# Shaping a minibinder for a glutathione S-transferase family protein

The surface this binder covers takes in the target's N-terminal strand, a stretch of largely hydrophobic helices bordered by charged side chains, and a short strand near the C-terminus. The target is a glutathione S-transferase C-terminal domain protein from Gammaproteobacteria, and the binder is a 78-residue miniprotein. All structures here are computed, so every effect on binding is a prediction rather than a measurement.

Target sequence: MRLDYDIHYYQRLPNYSAPETLKCIHPLGKAPILTDDEQVIAESAVILEYLQQRYDQKQQFKPKEPQDLQQYIYWMHYAEGSLMPLLVMTLVMNGVNKHVPWLIQPVAKKITEGVKANFVRPRMKDHISFLENYLAEHEYFAGDFSFADIQMSFPLEALQSRLQGKYPNIQAFLHRIQQRPAFQKAKQKGIGSNERNCADI

Starting binder: SPEDEGLSPEEREEREEERNRKHLDIYVTPFNPSFIAVVRILSALQQLTGSDSVPSGDMTLEEYKRRWLAMLDGKDPQ

Predicted complex (target, then binder):
């Protein structure tokens, strides 16, 4: 089987209407979106599962044992449902500080630091401990290497600067993933040169 | 395959090759919090294809990821 793909980068139009153009492909206009013929698939976990079910012909990237399969499903959803929201919240709070009028920046900073310190950081610490304990007994998230490890890889990588050398099992996992040639190759992929509009869909 | 019955050997091979060709389109936008999920999708595609091709572009996926992570740490994403 030959599987090719193109990356379509939606840049802003002169009136900054790129989200509206993307809404012609999917009503929420929320990237990333994958299309396969007439199928429109959104959500990273759904996209990964679609790719696995349709294109993993050797069945290398999804566990077969029922116990591992249950973990696979859990981690595919945990990454976006439990872990990434805390990271995105941190990103949003940092963005608030940069975009408020300068006269109120000290107040805004106190509020945003309060949210990070009292809501985000305690919950993130619980997740890090949970993941460290899990990876103490598991080389990968669901048996052998699978798409669950790809799904978990980015949020854990984003946490590396916050580990302060304390969580060796998370760091060892990230090292194992980052040594895979396919991960190294994927990081080199270029984006920003292709664009489509609604009339082409 | 019942659909291939009555085809010449050459026609069968061409039909099988057509069934085996697949093309995916991935739509991305810059600079929103969910964009970074594309890193995972491209990593999965690389695992499946083993492709040696490197698409051209203004910025690599690694560079987009680095900028996202800089913003997470409250740093200038330069």
């Amino acid at each position: 089987m030959r599987l090719d793909y193109d990356i379509h980068y939606y840049q802003r139009l002169p009136n900054y209407s790129a989200p509206e153009t993307l809404k012609c492909i999917h009503p929420l206009g929320k990237a990333p979106i994958l299309t396969d013929d007439e199928q429109v698939i959104a959500e990273s976990a759904v996209i990964l599962e679609y790719l696995q079910q349709r294109y993993d012909q050797k069945q290398q990237f999804k566990p077969k044992e029922p116990q591992d399969l249950q973990q696979y499903i859990y981690w595919m959803h945990y990454a976006e449902g439990s872990l990434m929201p805390l990271l995105v919240m941190t990103l949003v709070m940092n963005g608030v500080n940069k975009h408020v009028p300068w006269l109120i920046q000290p107040v805004a900073k106190k509020i945003t630091e309060g949210v990070k310190a009292n809501f985000v950081r305690p919950r993130m610490k619980d997740h890090i401990s949970f993941l460290e304990n899990y990876l103490a007994e598991h080389e990968y998230f669901a048996g052998d290497f699978s798409f669950a490890d790809i799904q978990m890889s980015f949020p854990l990588e984003a946490l590396q600067s916050r580990l302060q050398g304390k969580y060796p099992n998370i760091q060892a996992f990230l090292h194992r993933i980052q040594q895979r040639p396919a991960f190294q190759k994927a990081k080199q992929k270029g984006i920003g040169s292709n664009e489509r509009n609604c009339a082409d869909i | 395959s019942p659909e291939d019955e009555g085809l010449s050997p050459e026609e069968r091979e061409e039909r099988e090759e057509e069934r085996n060709r697949k093309h995916l389109d991935i739509y991305v936008t810059p600079f929103n919090p969910s964009f970074i999920a594309v890193v995972r999708i491209l990593s999965a595609l690389q695992q499946l294809t083993g492709s040696d091709s490197v698409p051209s572009g203004d910025m690599t996926l690694e560079e987009y990821k680095r900028r996202w992570l800089a913003m997470l740490d409250g740093k200038d994403p330069q």

Each trial is made from, and compared with, the best design so far, called the parent sequence. Replacements are always in the binder.

## 1. Positions 22 and 25, first strand

What do p.Lys22Arg and p.Asp25Arg do together? Predicted binding is improved, and both enter the parent sequence. Position 22 keeps its backbone hydrogen bonds to target Arg2 and Asp4. At position 25, an aspartate beside the target's like-charged Asp6 becomes an arginine that forms a salt bridge with it, although a bridge to target Arg196 is given up. The new pairing may explain the gain, but this trial cannot separate the two replacements.

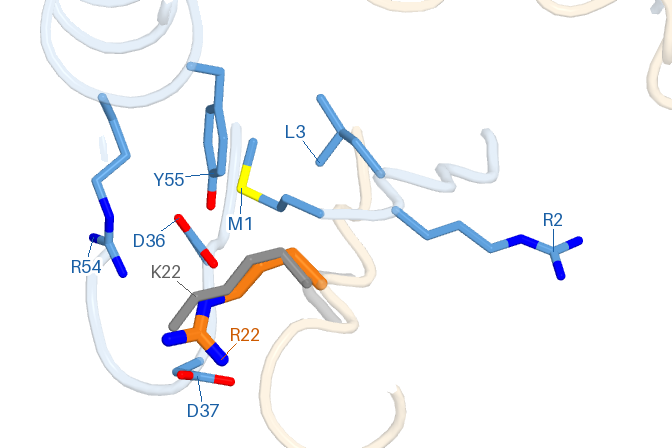
The p.Lys22Arg site, with the old side chain gray, the new one orange, and target residues including Asp36, Arg54 and Tyr55 blue. In every panel, a dashed line is a polar contact in that particular model; the text follows the consensus of the predictions, so the two can differ.

## 2. Position 65, third helix

How does p.Lys65Arg fare? It is predicted to be harmful and is dropped. Both side chains rest against target Phe154 and pair with Glu157. Arginine also lies near the target's positive Lys187, but so does lysine in the starting model, so the contacts offer no clear explanation.

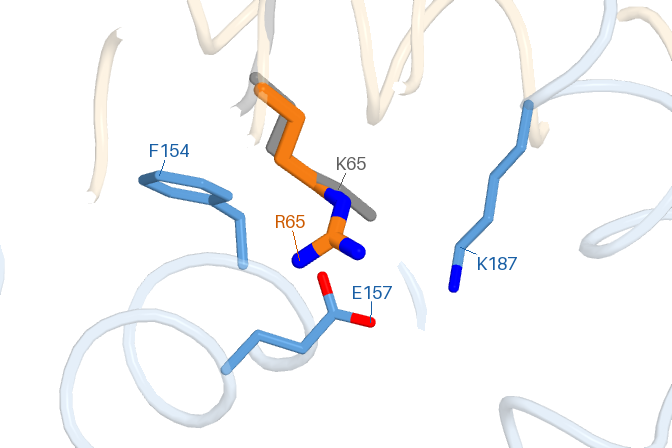
p.Lys65Arg beside target Phe154, Glu157 and Lys187.

## 3. Position 46, second helix

What follows from p.Gln46Tyr? The calculation disfavors it. Glutamine touches target Ala182 and Lys185 and hydrogen-bonds to Lys189. Tyrosine keeps that packing and adds target Tyr5 and Ala186, but its hydrogen bond goes to Tyr5 instead. The extra contact apparently fails to repay the lost bond to Lys189.

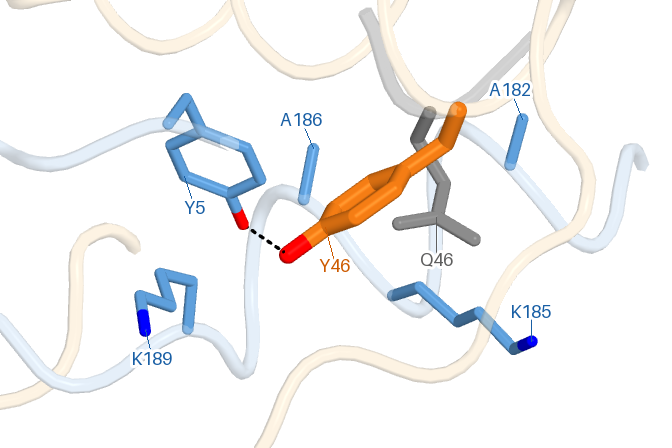
p.Gln46Tyr among target Tyr5, Ala182, Lys185 and Lys189.

## 4. Position 73, third helix

What is the effect of p.Asp73Leu? Predicted binding is reduced. Aspartate forms a salt bridge with target Arg162, which leucine cannot do. That is a plausible cause, but the variant cannot be placed reliably on the target, so its contacts are unknown.

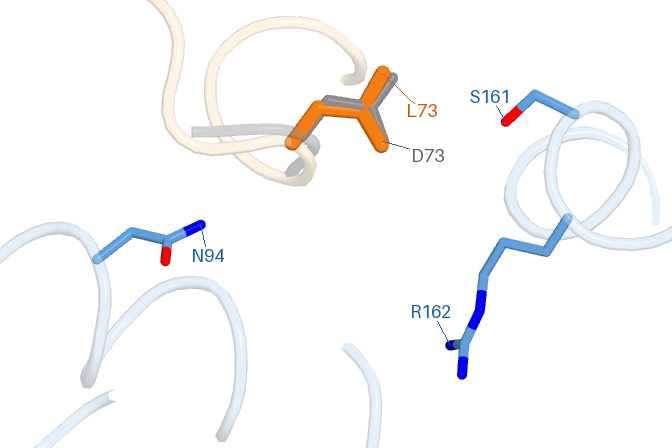
p.Asp73Leu near target Asn94, Ser161 and Arg162.

## 5. Position 69, third helix

How does the complex respond to p.Leu69Pro? The replacement is predicted to destabilize it severely. Leucine lies against target Phe154 and Ala158. Proline is shorter and lacks the backbone NH that a helix uses for hydrogen bonding, so it may disturb both packing and fold. The variant's modeled position is too uncertain to confirm this.

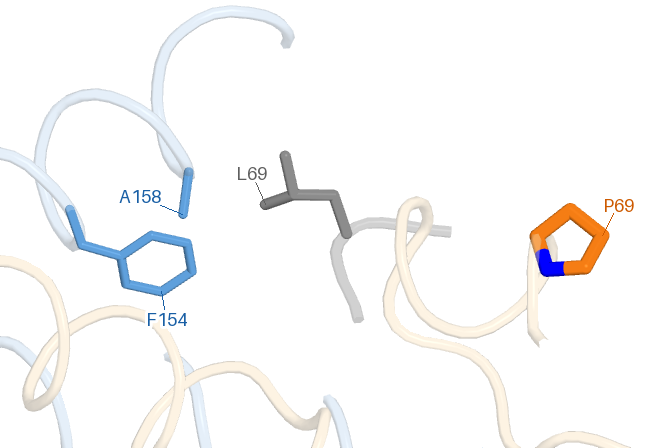
p.Leu69Pro laid onto the earlier design's pose, with target Phe154 and Ala158.

## 6. Position 46, second helix

What does p.Gln46Thr bring? It is predicted to destabilize the complex, so glutamine stays. Threonine still touches target Ala182 and Lys185 but makes no hydrogen bond to Lys189, and binder Pro55 loses its backbone bond to target Gly190. Tyrosine also gives up the Lys189 bond, which suggests that glutamine's reach and polar tip matter.

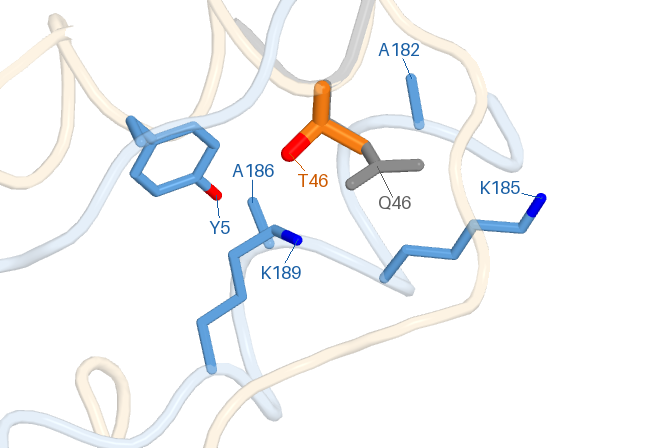
p.Gln46Thr with target Ala182, Lys185 and Lys189.

## 7. Position 57, loop before the second strand

What happens with p.Gly57Met? It is disfavored by the calculation. Glycine only grazes target residues 190 to 192, whereas methionine reaches target Ile7, Tyr9 and Lys189. Meanwhile, binder Pro55 loses its contact with target Lys189 and its backbone bond to Gly190. The added side chain may push the loop out of place.

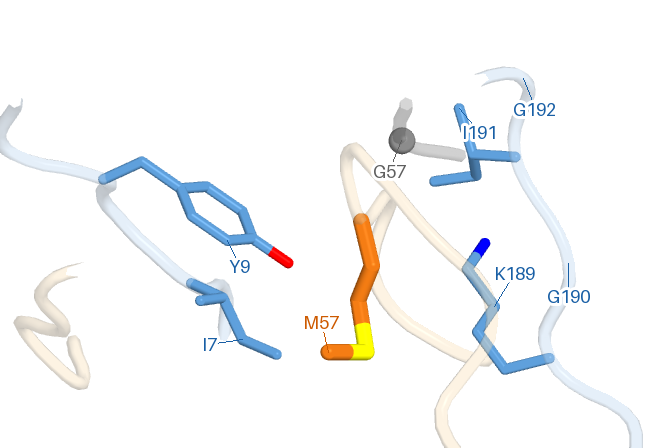
p.Gly57Met near target Ile7, Tyr9, Lys189 and Gly190.

## 8. Position 43, second helix

How does p.Ser43Asp compare? It is predicted to stabilize the complex greatly and joins the parent sequence. Serine contacts target Phe183. Aspartate keeps that contact, adds target Ile150 and forms a salt bridge with Arg180. A short acidic side chain probably suits this region, where the target carries several basic residues.

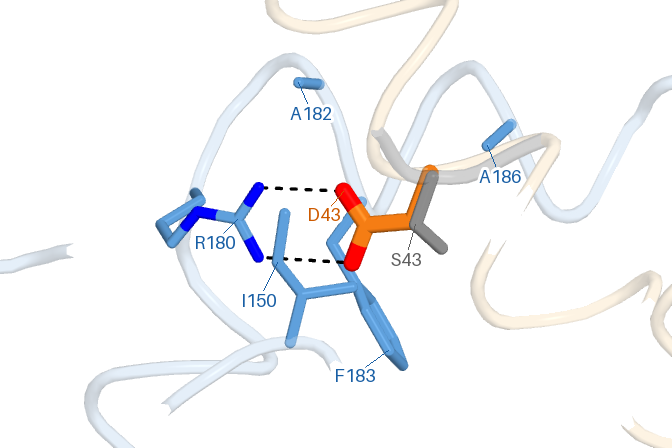
p.Ser43Asp among target Ile150, Arg180 and Phe183.

## 9. Position 22, first strand

What does the reversal p.Arg22Lys show? Predicted binding is essentially unchanged, and the parent sequence keeps arginine. Lysine makes the same backbone bonds and adds salt bridges to target Asp36 and Asp37, while neighboring binder residues lose hydrogen bonds. With either residue acceptable here, the gain in trial 1 probably comes from position 25.

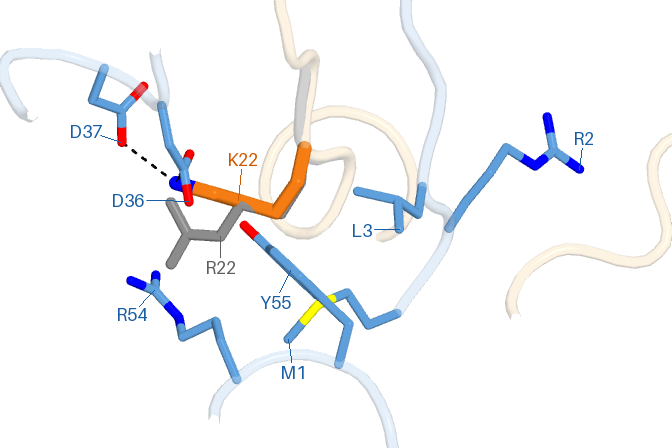
p.Arg22Lys beside target Met1, Asp36, Asp37 and Tyr55.

## 10. Position 49, second helix

What comes of p.Thr49Leu? Predicted binding is sharply reduced. Threonine touches target Leu3, and leucine touches both Leu3 and Tyr5. Elsewhere, binder Gln46 loses its hydrogen bond to target Lys189, and binder Trp68 leaves target Met84. The larger side chain may gain local packing by displacing more valuable contacts.

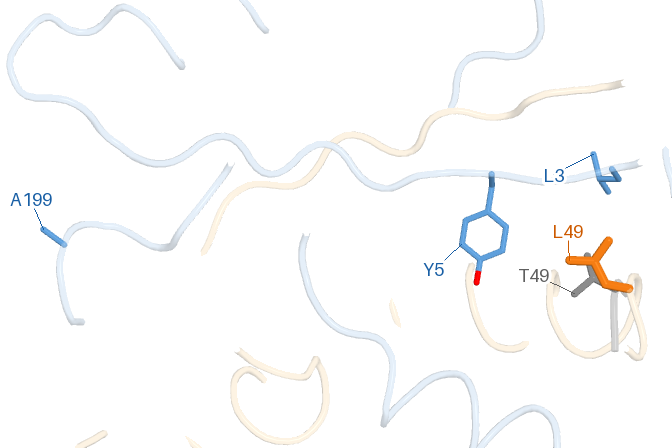
p.Thr49Leu with target Leu3 and Tyr5.

## 11. Position 71, third helix

What does p.Met71Arg do? It is predicted to be harmless, but brings no clear gain and is not kept. Both residues lean on target Leu91 and hydrogen-bond to Asn94 through the backbone, an interaction that needs no particular side chain.

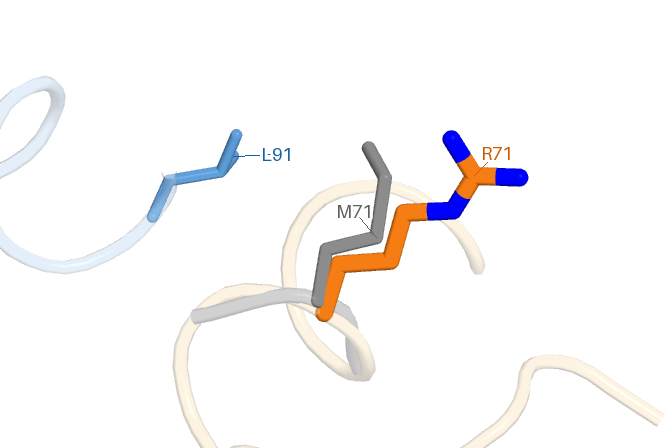
p.Met71Arg next to target Leu91.

## 12. Positions 43 and 56, second helix and following loop

How do p.Asp43Glu and p.Ser56Pro fare together? The pair is predicted to be harmful. Glutamate keeps the charge and the contact with target Phe183, yet loses Ile150 and the Arg180 salt bridge. Position 56 hardly meets the target before or after. Glutamate may be too long, or proline may restrict the loop, and the trial cannot say which.

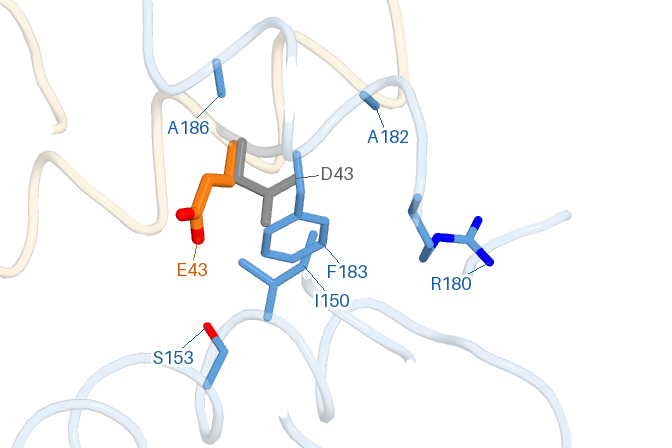
p.Asp43Glu among target Ile150, Arg180 and Phe183.

## 13. Position 41, second helix

What is the effect of p.Ile41Ala? It is favored by the calculation and is carried forward. Isoleucine contacts target Pro32 and Ile47, whereas alanine sits against Phe147 and Ile150. Binder Asn32 also gains a hydrogen bond to the backbone of target Ala31, and binder Pro33 meets target Met84. The change of partners suggests that removing bulk lets the helix settle differently.

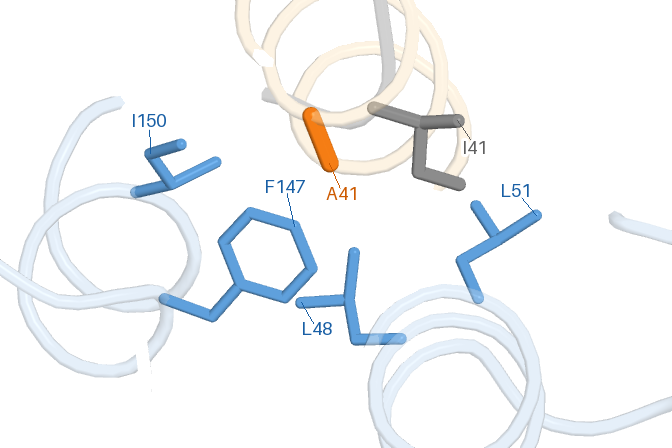
p.Ile41Ala with the old binder laid onto the new pose, showing target Leu48, Leu51, Phe147 and Ile150.

## 14. Position 65, third helix

How does p.Lys65Gln compare? It leaves predicted binding about the same, and lysine stays. Glutamine preserves the contact with target Phe154 and exchanges the Glu157 salt bridge for a hydrogen bond. A positive charge therefore seems unnecessary here.

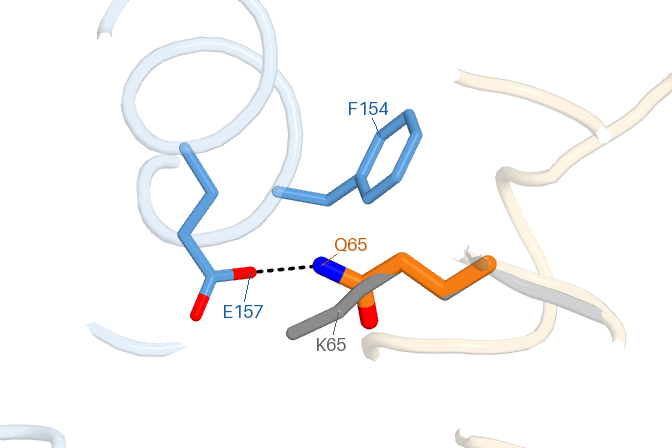
p.Lys65Gln beside target Phe154 and Glu157.

## 15. Positions 57 and 64, loop and third helix

What do p.Gly57Tyr and p.Tyr64Val do in combination? They are predicted to destabilize the complex strongly. The new tyrosine presses against target residues 190 to 192, which glycine only brushes. Valine at position 64 keeps target Ile191 but loses Tyr9. Crowding at position 57 would agree with trial 7, though the lost aromatic packing could matter as much.

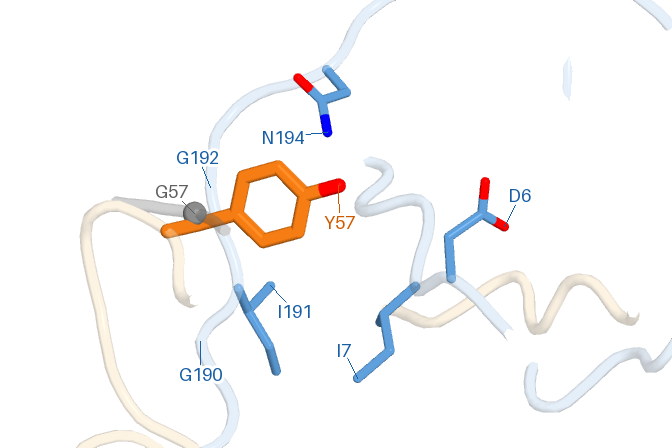
p.Gly57Tyr near target Gly190, Ile191 and Gly192.

## 16. Position 31, loop after the first strand

What happens with p.Phe31Asp? It is predicted to be roughly neutral and is not adopted. Phenylalanine lies against target Arg12 and Tyr16. Aspartate gives up Tyr16 but forms a salt bridge with Arg12, so charge pairing may offset the lost packing.

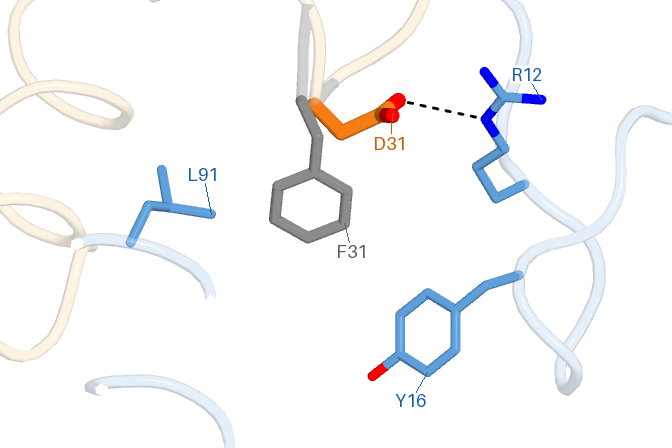
p.Phe31Asp with target Arg12 and Tyr16.

## Which design comes out on top?

The design from trial 13 does, carrying p.Lys22Arg, p.Asp25Arg, p.Ile41Ala and p.Ser43Asp. Its predicted binding is greatly improved over the start, and its interface is modeled with confidence.

Final binder: SPEDEGLSPEEREEREEERNRRHLRIYVTPFNPSFIAVVRALDALQQLTGSDSVPSGDMTLEEYKRRWLAMLDGKDPQ

In this model, binder Asp43 forms its salt bridge with target Lys189 instead of Arg180, and hydrogen-bonds to target Tyr5 and the backbone of Ala186. This fits a reseated second helix and cautions against relying on any one modeled pairing.

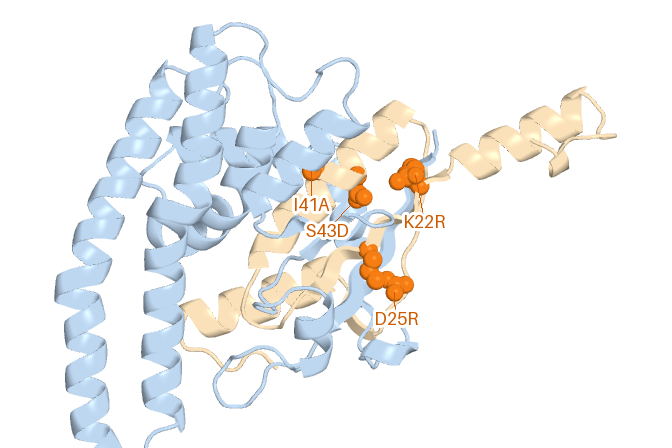
The whole final complex, with the target pale blue, the binder pale orange, and side chains that differ from the start as orange spheres.

## What does this target want from a binder?

The predictions favor a binder that pairs backbone to backbone with the target's N-terminal strand and its segment around Ile191, while laying helices on the hydrophobic surface. Binder Leu24, Tyr27, Leu42, Leu45, Trp68 and Leu72 supply much of the modeled packing, although no trial tests them.

Among the tested binder positions, the calculation favors a small residue at 41, aspartate at 43, glutamine at 46, leucine at 69, aspartate at 73 and probably arginine at 25, facing target Asp6. It accepts lysine or arginine at 22, phenylalanine or aspartate at 31, lysine or glutamine at 65, and methionine or arginine at 71.

The predictions argue against proline at 69, arginine at 65, leucine in place of binder Thr49 and large side chains in place of binder Gly57. Added packing is repeatedly disfavored when it comes with the loss of hydrogen bonds to target Lys189 or Gly190.